# Side-chain changes in a minibinder against an RloB domain-containing protein

The target was an RloB domain-containing protein from Enterobacteriaceae.

Target sequence: MAARKKPSVRKTLLIVGEGHSEKAFLNHLKSHYCVREINVDVVNARGKGPEHILNYALSCQEYSPRNFVGVLLDTDLKWPGDLVKRTSELGFQLMGTIPCIDGFLLDLLKETKPNGSQKCKDKLQKILPGPSTDKDTYAVILSKAILDKAREENEILDDLINLMQGKLKIKK

Starting binder sequence: DPYSFKKVLKKLRKKYKSLSDKEFDEILDKVEKKLGIDLDEIEDADEFYDAIFLILKSIEKILKK

All structures and outcomes below were predicted computationally, and none was tested by experiment.

## p.Pro2Lys + p.Asp46Gln + p.Phe53Met

Between this variant and the starting design, the better predicted binder was the starting design. The variant could not be placed reliably on the target. It altered binder residues that had bonded to target Ser64 (the Pro2 backbone), formed a salt bridge with Lys23 (Asp46) and rested against His52 and Tyr56 (Phe53), so no single cause could be assigned.

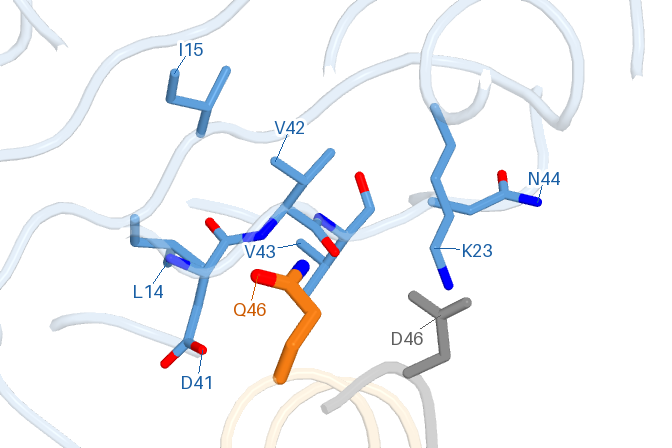
p.Asp46Gln overlaid on the earlier pose, with the old side chain gray, the new one orange and target residues, including Lys23 and Asn44, blue. Each close-up shows one of several predicted models, with close polar atoms joined by dashes; the text follows the consensus of the predictions, so the two can differ.

## p.Glu32Gln + p.Tyr49Phe

This variant was predicted to bind less strongly than the starting design. Binder Tyr49, in helix 3, had lain against target Leu14, Val43, Tyr56 and Cys60 and hydrogen-bonded to Arg66. Phenylalanine lacks the hydroxyl for that bond, while binder Glu32 had no stable contact to lose. The modelled complex was too uncertain to show which change mattered.

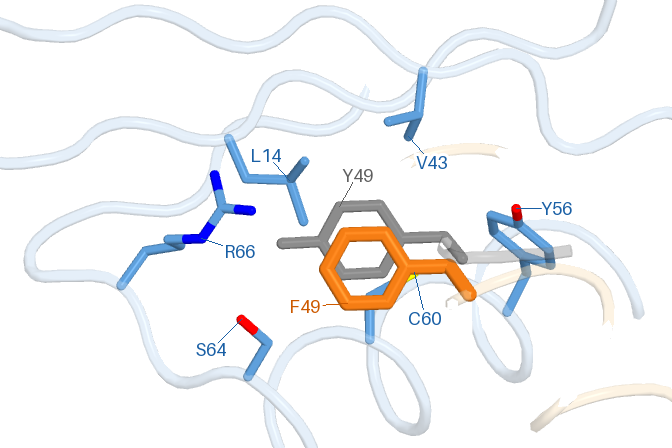
p.Tyr49Phe with target Leu14, Val43, Tyr56, Cys60 and Arg66.

## p.Val8Gly + p.Tyr49Leu + p.Asp50Arg

The predicted effect on binding was an impairment, and no dependable binding mode emerged. Binder Asp50 had formed a salt bridge with target Arg46 and hydrogen bonds to Tyr56, so arginine may have replaced attraction with repulsion. The binder also lost the ring at position 49 and the Val8 side chain that had touched target Tyr63.

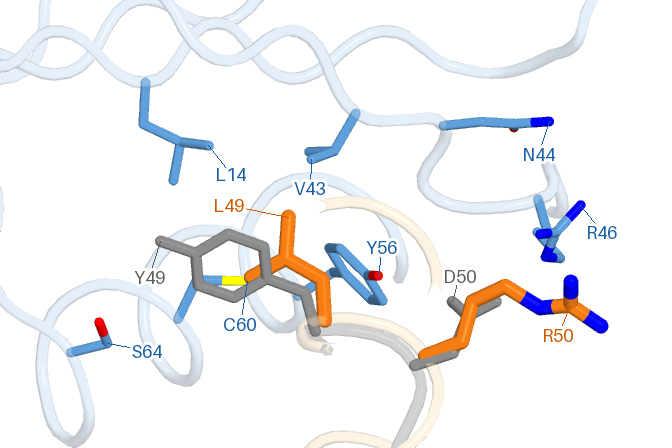
p.Tyr49Leu and p.Asp50Arg overlaid on the earlier pose, with target Leu14, Val43, Arg46 and Tyr56.

## p.Lys15Tyr + p.Phe48Tyr

This variant was expected to bind less avidly than the starting design. Binder Lys15, in helix 1, had paired with target Glu62 and hydrogen-bonded to Tyr63, and tyrosine cannot supply its charge. Binder Phe48, which had adjoined target Ser64, gained a hydroxyl. The variant's position on the target was unresolved.

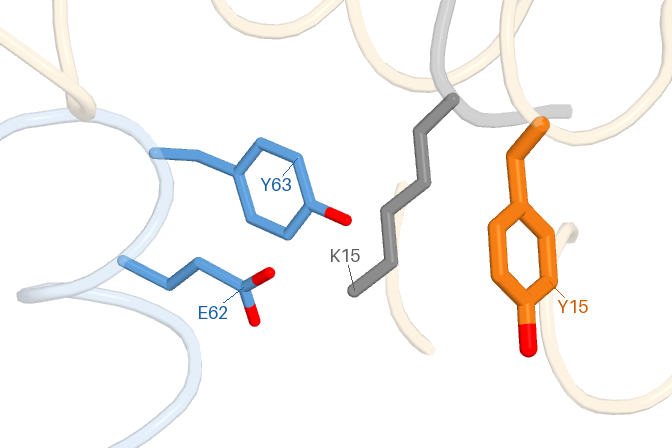
p.Lys15Tyr overlaid on the earlier pose, with target Glu62 and Tyr63.

## p.Tyr3Gly + p.Lys11Ala

Of the two designs, the starting one was again the better predicted binder, and the variant had no well-defined placement. Binder Tyr3, in the N-terminal loop, had contacted target Asn39 and Arg66, and binder Lys11 had leaned on Tyr63. Truncating both plausibly removed useful contact surface.

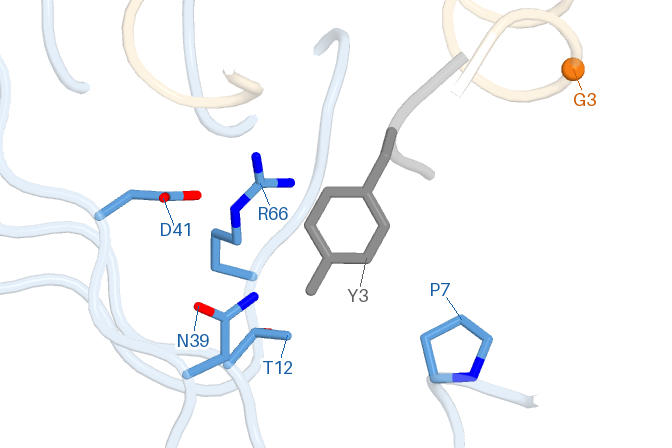
p.Tyr3Gly overlaid on the earlier pose, with target Asn39, Asp41 and Arg66.

## p.Lys14Arg + p.Asp46Gln + p.Leu56Glu

This variant was predicted to bind far more strongly than the starting design. Binder Gln46 exchanged the salt bridge with target Lys23 for a hydrogen bond, kept the bond to the Asn44 backbone and settled against strand residues Val43 and Asn44. Binder Leu56 had only rested against target Ser59 and Tyr63, whereas Glu56 hydrogen-bonded to both, despite the like charge of nearby Glu62. Binder Tyr49 also gained a bond to target Asp41, and Arg14 made no lasting contact.

The new polar bonds and closer fit plausibly explained the gain, although no change was isolated and Gln46 had also appeared in the first variant. All three changes were carried forward in the best design so far.

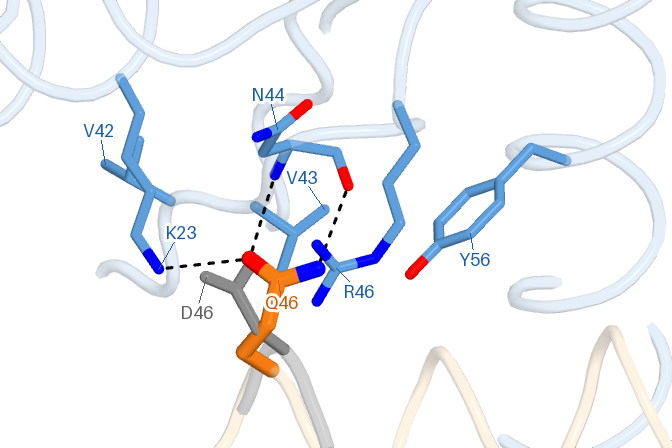
p.Asp46Gln with target Lys23, Val43 and Asn44.

## p.Gln46Arg + p.Asp50Glu

Relative to the best design so far, a large impairment was predicted, and the complex could not be modelled with confidence. Arginine at binder position 46 would bring positive charge toward target Lys23. Glu50 kept its charge, but its extra length may have disturbed the bonds to target Arg46 and Tyr56.

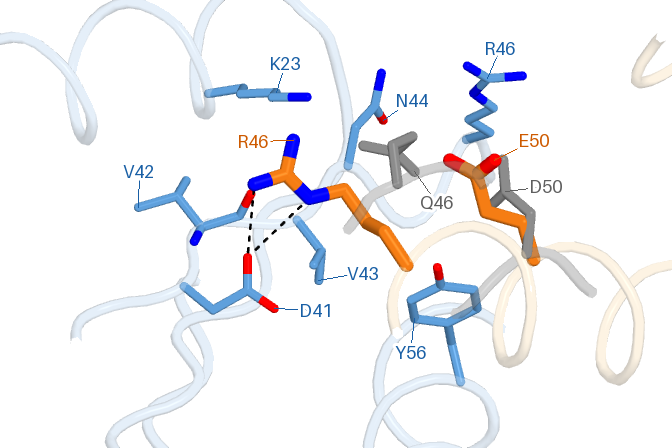
p.Gln46Arg and p.Asp50Glu with target Lys23, Asn44, Arg46 and Tyr56.

## p.Asp50Thr + p.Ile52Arg

This variant was expected to bind far less avidly than the best design so far. Threonine at binder position 50 could not form the salt bridge with target Arg46, and a long, charged arginine replaced the binder's nonpolar Ile52 beside target Tyr63. Either could explain the lack of a reliable placement.

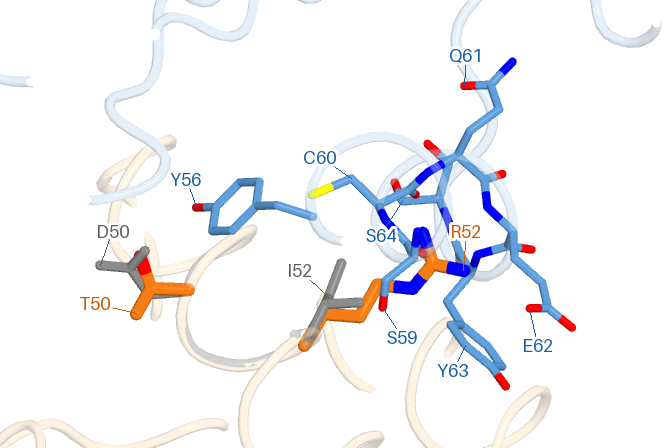
p.Ile52Arg and p.Asp50Thr overlaid on the earlier pose, with target Tyr56 and Tyr63.

## p.Asp1Ser + p.Lys11Val

Neither this variant nor the best design so far was clearly the better predicted binder. Binder Val11 lay against target Tyr63 as lysine had, suggesting that this contact needed only a hydrocarbon surface. Binder position 1 stayed free of the target, and Tyr49 lost its bond to target Asp41 at no evident cost. The changes were not kept.

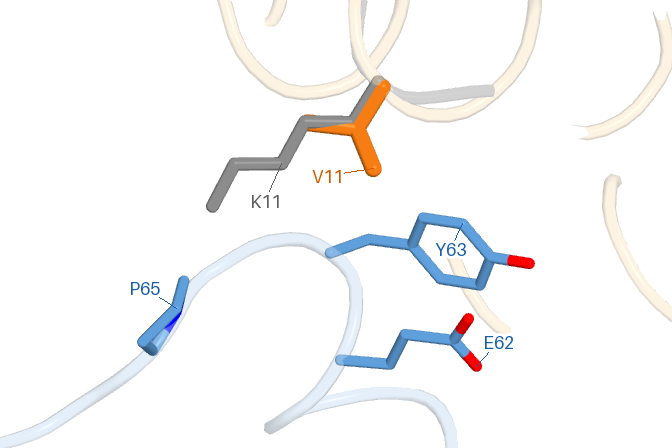
p.Lys11Val with target Glu62, Tyr63 and Pro65.

## p.Lys11Pro + p.Leu12Pro + p.Phe48Pro

This variant was predicted to bind far less strongly than the best design so far, and its binding mode was undetermined. Binder Lys11 and Leu12 had contacted target Tyr63, and Phe48 had contacted Ser64. Proline lacks the backbone NH needed for helical hydrogen bonding, so the changes probably distorted binder helices 1 and 3.

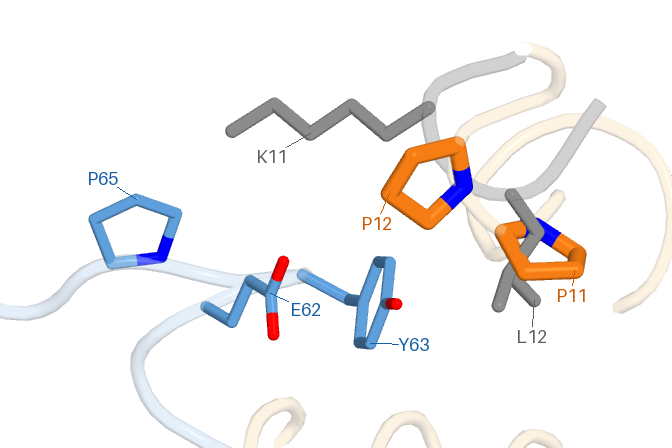
p.Lys11Pro and p.Leu12Pro overlaid on the earlier pose, with target Glu62 and Tyr63.

## p.Tyr16Phe + p.Asp50Thr + p.Glu56Arg

The computed result was a severe impairment of binding. Binder Thr50 kept the hydrogen bonds to target Tyr56 but lost the salt bridge with Arg46. Binder Arg56 still bonded to target Ser59, but neither it nor Lys15 now bonded to Tyr63, and it formed no salt bridge with Glu62. These lost bonds were the likeliest cause, since binder position 16 only grazed Tyr63 before and after.

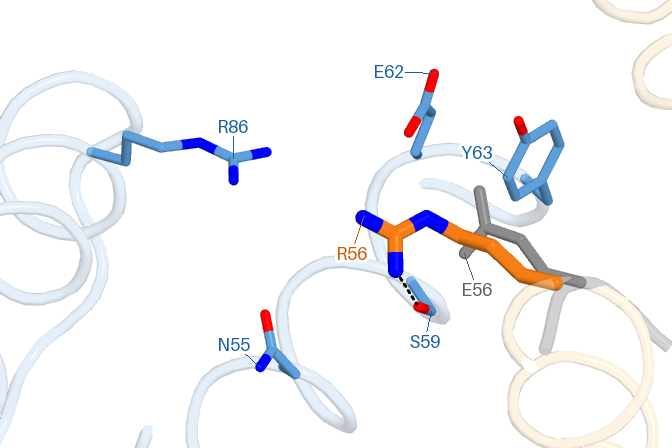
p.Glu56Arg with target Ser59, Glu62 and Tyr63.

## p.Tyr49Phe + p.Ile55Val

This variant was predicted to bind more avidly than the best design so far. Binder Phe49 gave up the hydrogen bonds to target Asp41 and Arg66 but fitted against Leu14, Val43, Tyr56, Cys60 and Arg66. Binder position 55 had no consistent contact with either side chain.

A nonpolar ring may have suited this largely hydrophobic patch. However, p.Tyr49Phe had fared poorly with p.Glu32Gln in the starting design, so its effect may depend on context, and Val55 may have contributed. Both changes were carried forward in the new best design so far.

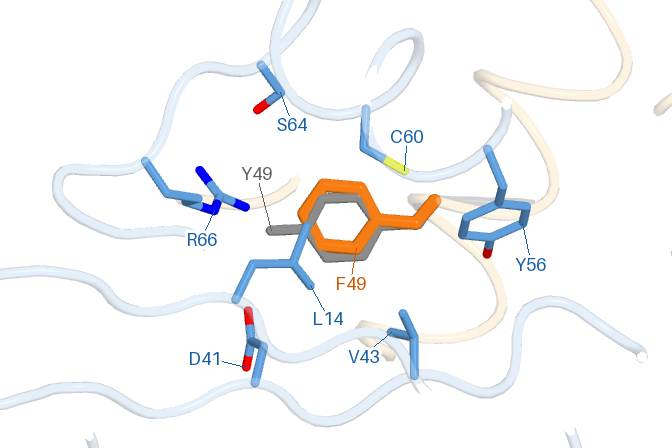
p.Tyr49Phe with target Leu14, Asp41, Val43, Tyr56, Cys60 and Arg66.

## p.Leu12Phe + p.Gln46Asn + p.Glu56Met

Of the two, the best design so far was the better predicted binder by a wide margin. Binder Phe12 and Asn46 reproduced the earlier contacts, but Met56 could not maintain the hydrogen bonds to target Ser59 and Tyr63. The binder shifted, and its Pro2 and Tyr3 lost the bonds they had by then formed to target Arg66 and Asp41. New contacts, including a salt bridge from binder Asp44 to target Lys23, apparently did not compensate.

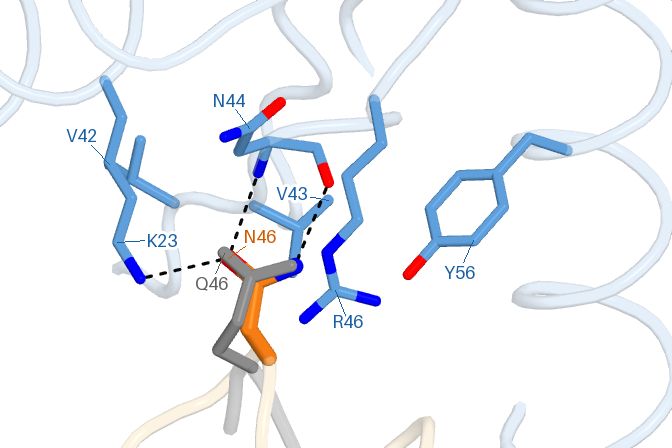
p.Gln46Asn with target Lys23, Val43 and Asn44.

## p.Lys15Arg + p.Ala45Leu + p.Phe49Ile

This variant was predicted to bind less strongly than the best design so far. Binder Arg15 kept the salt bridge with target Glu62 but left Tyr63, and Ile49 stayed on the hydrophobic patch without reaching Arg66. Binder Pro2 and Tyr3 again lost their bonds. These losses seemed to outweigh new contacts from binder Leu45 to target Val43 and from Gln46 to target Tyr56.

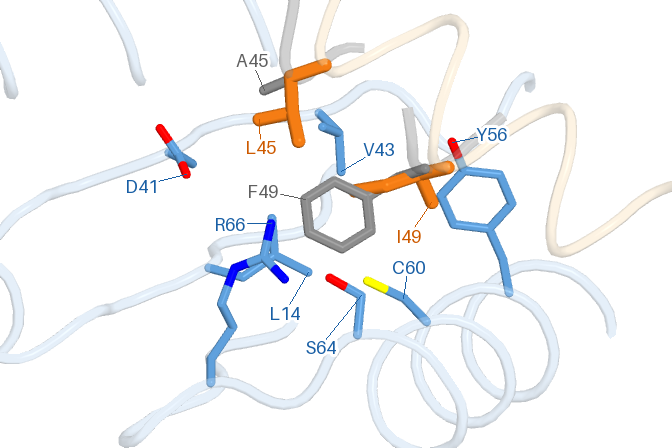
p.Phe49Ile and p.Ala45Leu with target Leu14, Asp41, Val43 and Arg66.

## p.Pro2Tyr + p.Lys15Arg

The predicted net effect on binding was negligible, and the changes were not kept. Binder Tyr2 preserved the backbone bond to target Arg66 and added contacts with Thr12 and Asn39. Binder Arg15 lost the salt bridge with target Glu62 and only brushed Tyr63. Gain and loss may have cancelled, or both may have been minor.

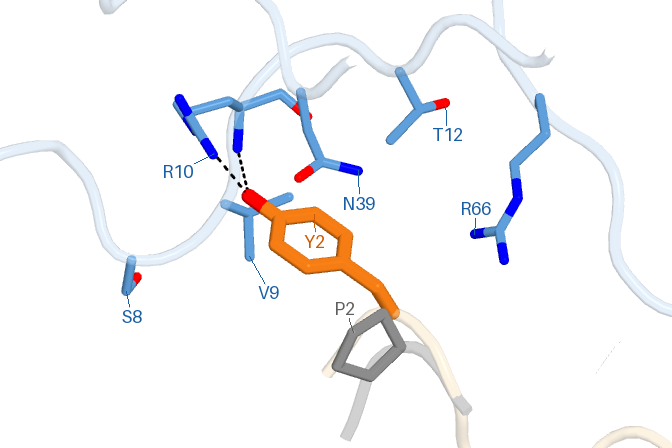
p.Pro2Tyr with target Thr12, Asn39 and Arg66.

## p.Gln46Ala + p.Glu56Asp

This variant was expected to bind much less avidly than the best design so far and had no trustworthy placement. Alanine at binder position 46 lacked the amide that had bonded to target Lys23 and Asn44. Binder Asp56 remained acidic but may have been too short to engage both Ser59 and Tyr63 of the target.

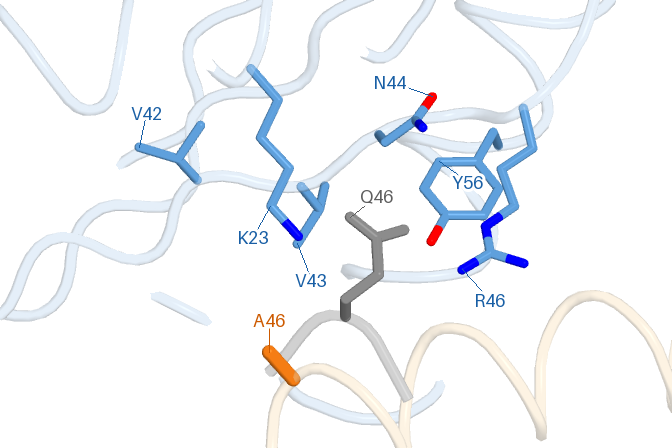
p.Gln46Ala with target Lys23, Val43 and Asn44.

## p.Tyr16Trp + p.Phe49Asp + p.Asp50Trp

Between this variant and the best design so far, the prediction strongly favored the latter. The variant's orientation was unresolved. Binder Asp49 would put a charge on the hydrophobic patch, and Trp50 removed the partner of target Arg46. Both were likelier causes than the added bulk at the binder's peripheral position 16.

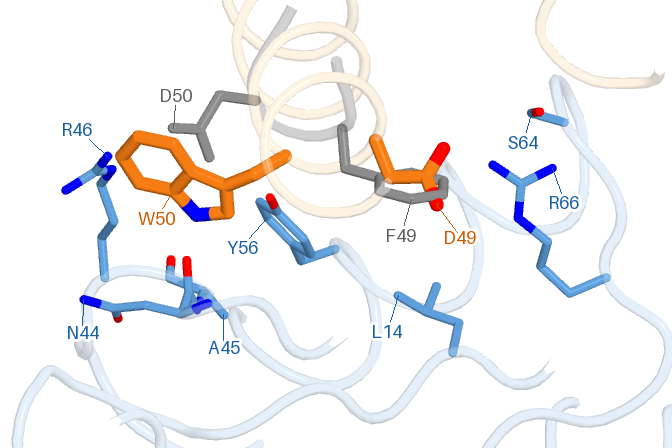
p.Asp50Trp and p.Phe49Asp overlaid on the earlier pose, with target Leu14, Arg46 and Tyr56.

## p.Tyr16Phe + p.Phe49Met

This variant was predicted to bind about as strongly as the best design so far and was not adopted. Binder Met49 covered target Leu14, Val43, Tyr56 and Cys60, suggesting that a flexible nonpolar chain could replace the ring. Both it and binder Pro2 lost contact with target Arg66 without evident penalty, and Phe16 remained at the fringe of Tyr63.

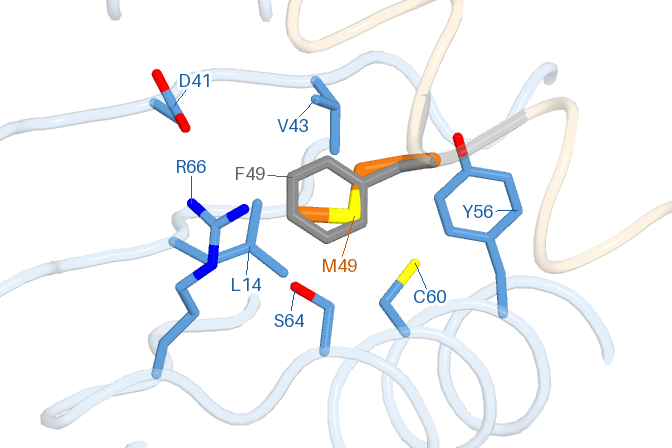
p.Phe49Met with target Leu14, Val43, Tyr56, Cys60 and Arg66.

## p.Tyr3His + p.Glu56Tyr

An impairment relative to the best design so far was predicted. Binder His3 kept the hydrogen bond to target Asp41 but no longer lay against it. The binder's new Tyr56 touched target Ser59 and Tyr63 without bonding to either. Added contacts from binder Tyr16 to target Tyr63 and from Phe49 to Asp41 apparently fell short of these losses.

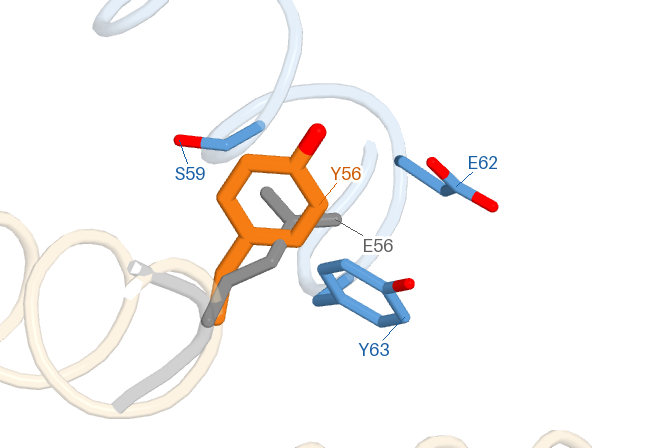
p.Glu56Tyr with target Ser59, Glu62 and Tyr63.

## Final design and target preferences

The best design overall carried p.Lys14Arg + p.Asp46Gln + p.Tyr49Phe + p.Ile55Val + p.Leu56Glu. Its interface was modelled with confidence, and it was predicted to bind far better than the starting design.

Final binder sequence: DPYSFKKVLKKLRRKYKSLSDKEFDEILDKVEKKLGIDLDEIEDAQEFFDAIFLVEKSIEKILKK

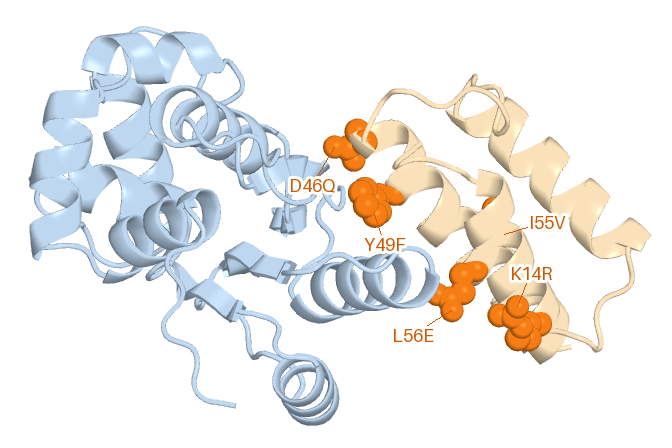
The final complex, with the target pale blue, the binder pale orange and side chains that differ from the start as orange spheres.

Because changes were always combined, preferences at single positions remained inferences. The predictions favored an interface carried by binder helix 3. Position 49 suited a large nonpolar side chain, phenylalanine or methionine, over target Leu14, Val43, Tyr56 and Cys60, with binder Phe53 alongside. Around it, the favored polar residues were glutamine at 46 for target Lys23 and Asn44, aspartate at 50 for target Arg46 and Tyr56, and glutamate at 56 for target Ser59 and Tyr63. Every variant that replaced Asp50 or Glu56 fared worse, even when the charge was kept.

The predictions also favored enclosing target Tyr63 with hydrocarbon from binder positions 8, 11, 12 and 52, with Lys15 reaching Glu62 and Tyr3 engaging Asp41. Binder positions 1, 2, 11 and 16 tolerated some substitution. The predictions argued against helical prolines, truncated contact residues, a charge on the hydrophobic patch, and positive side chains facing target Lys23 or Arg46.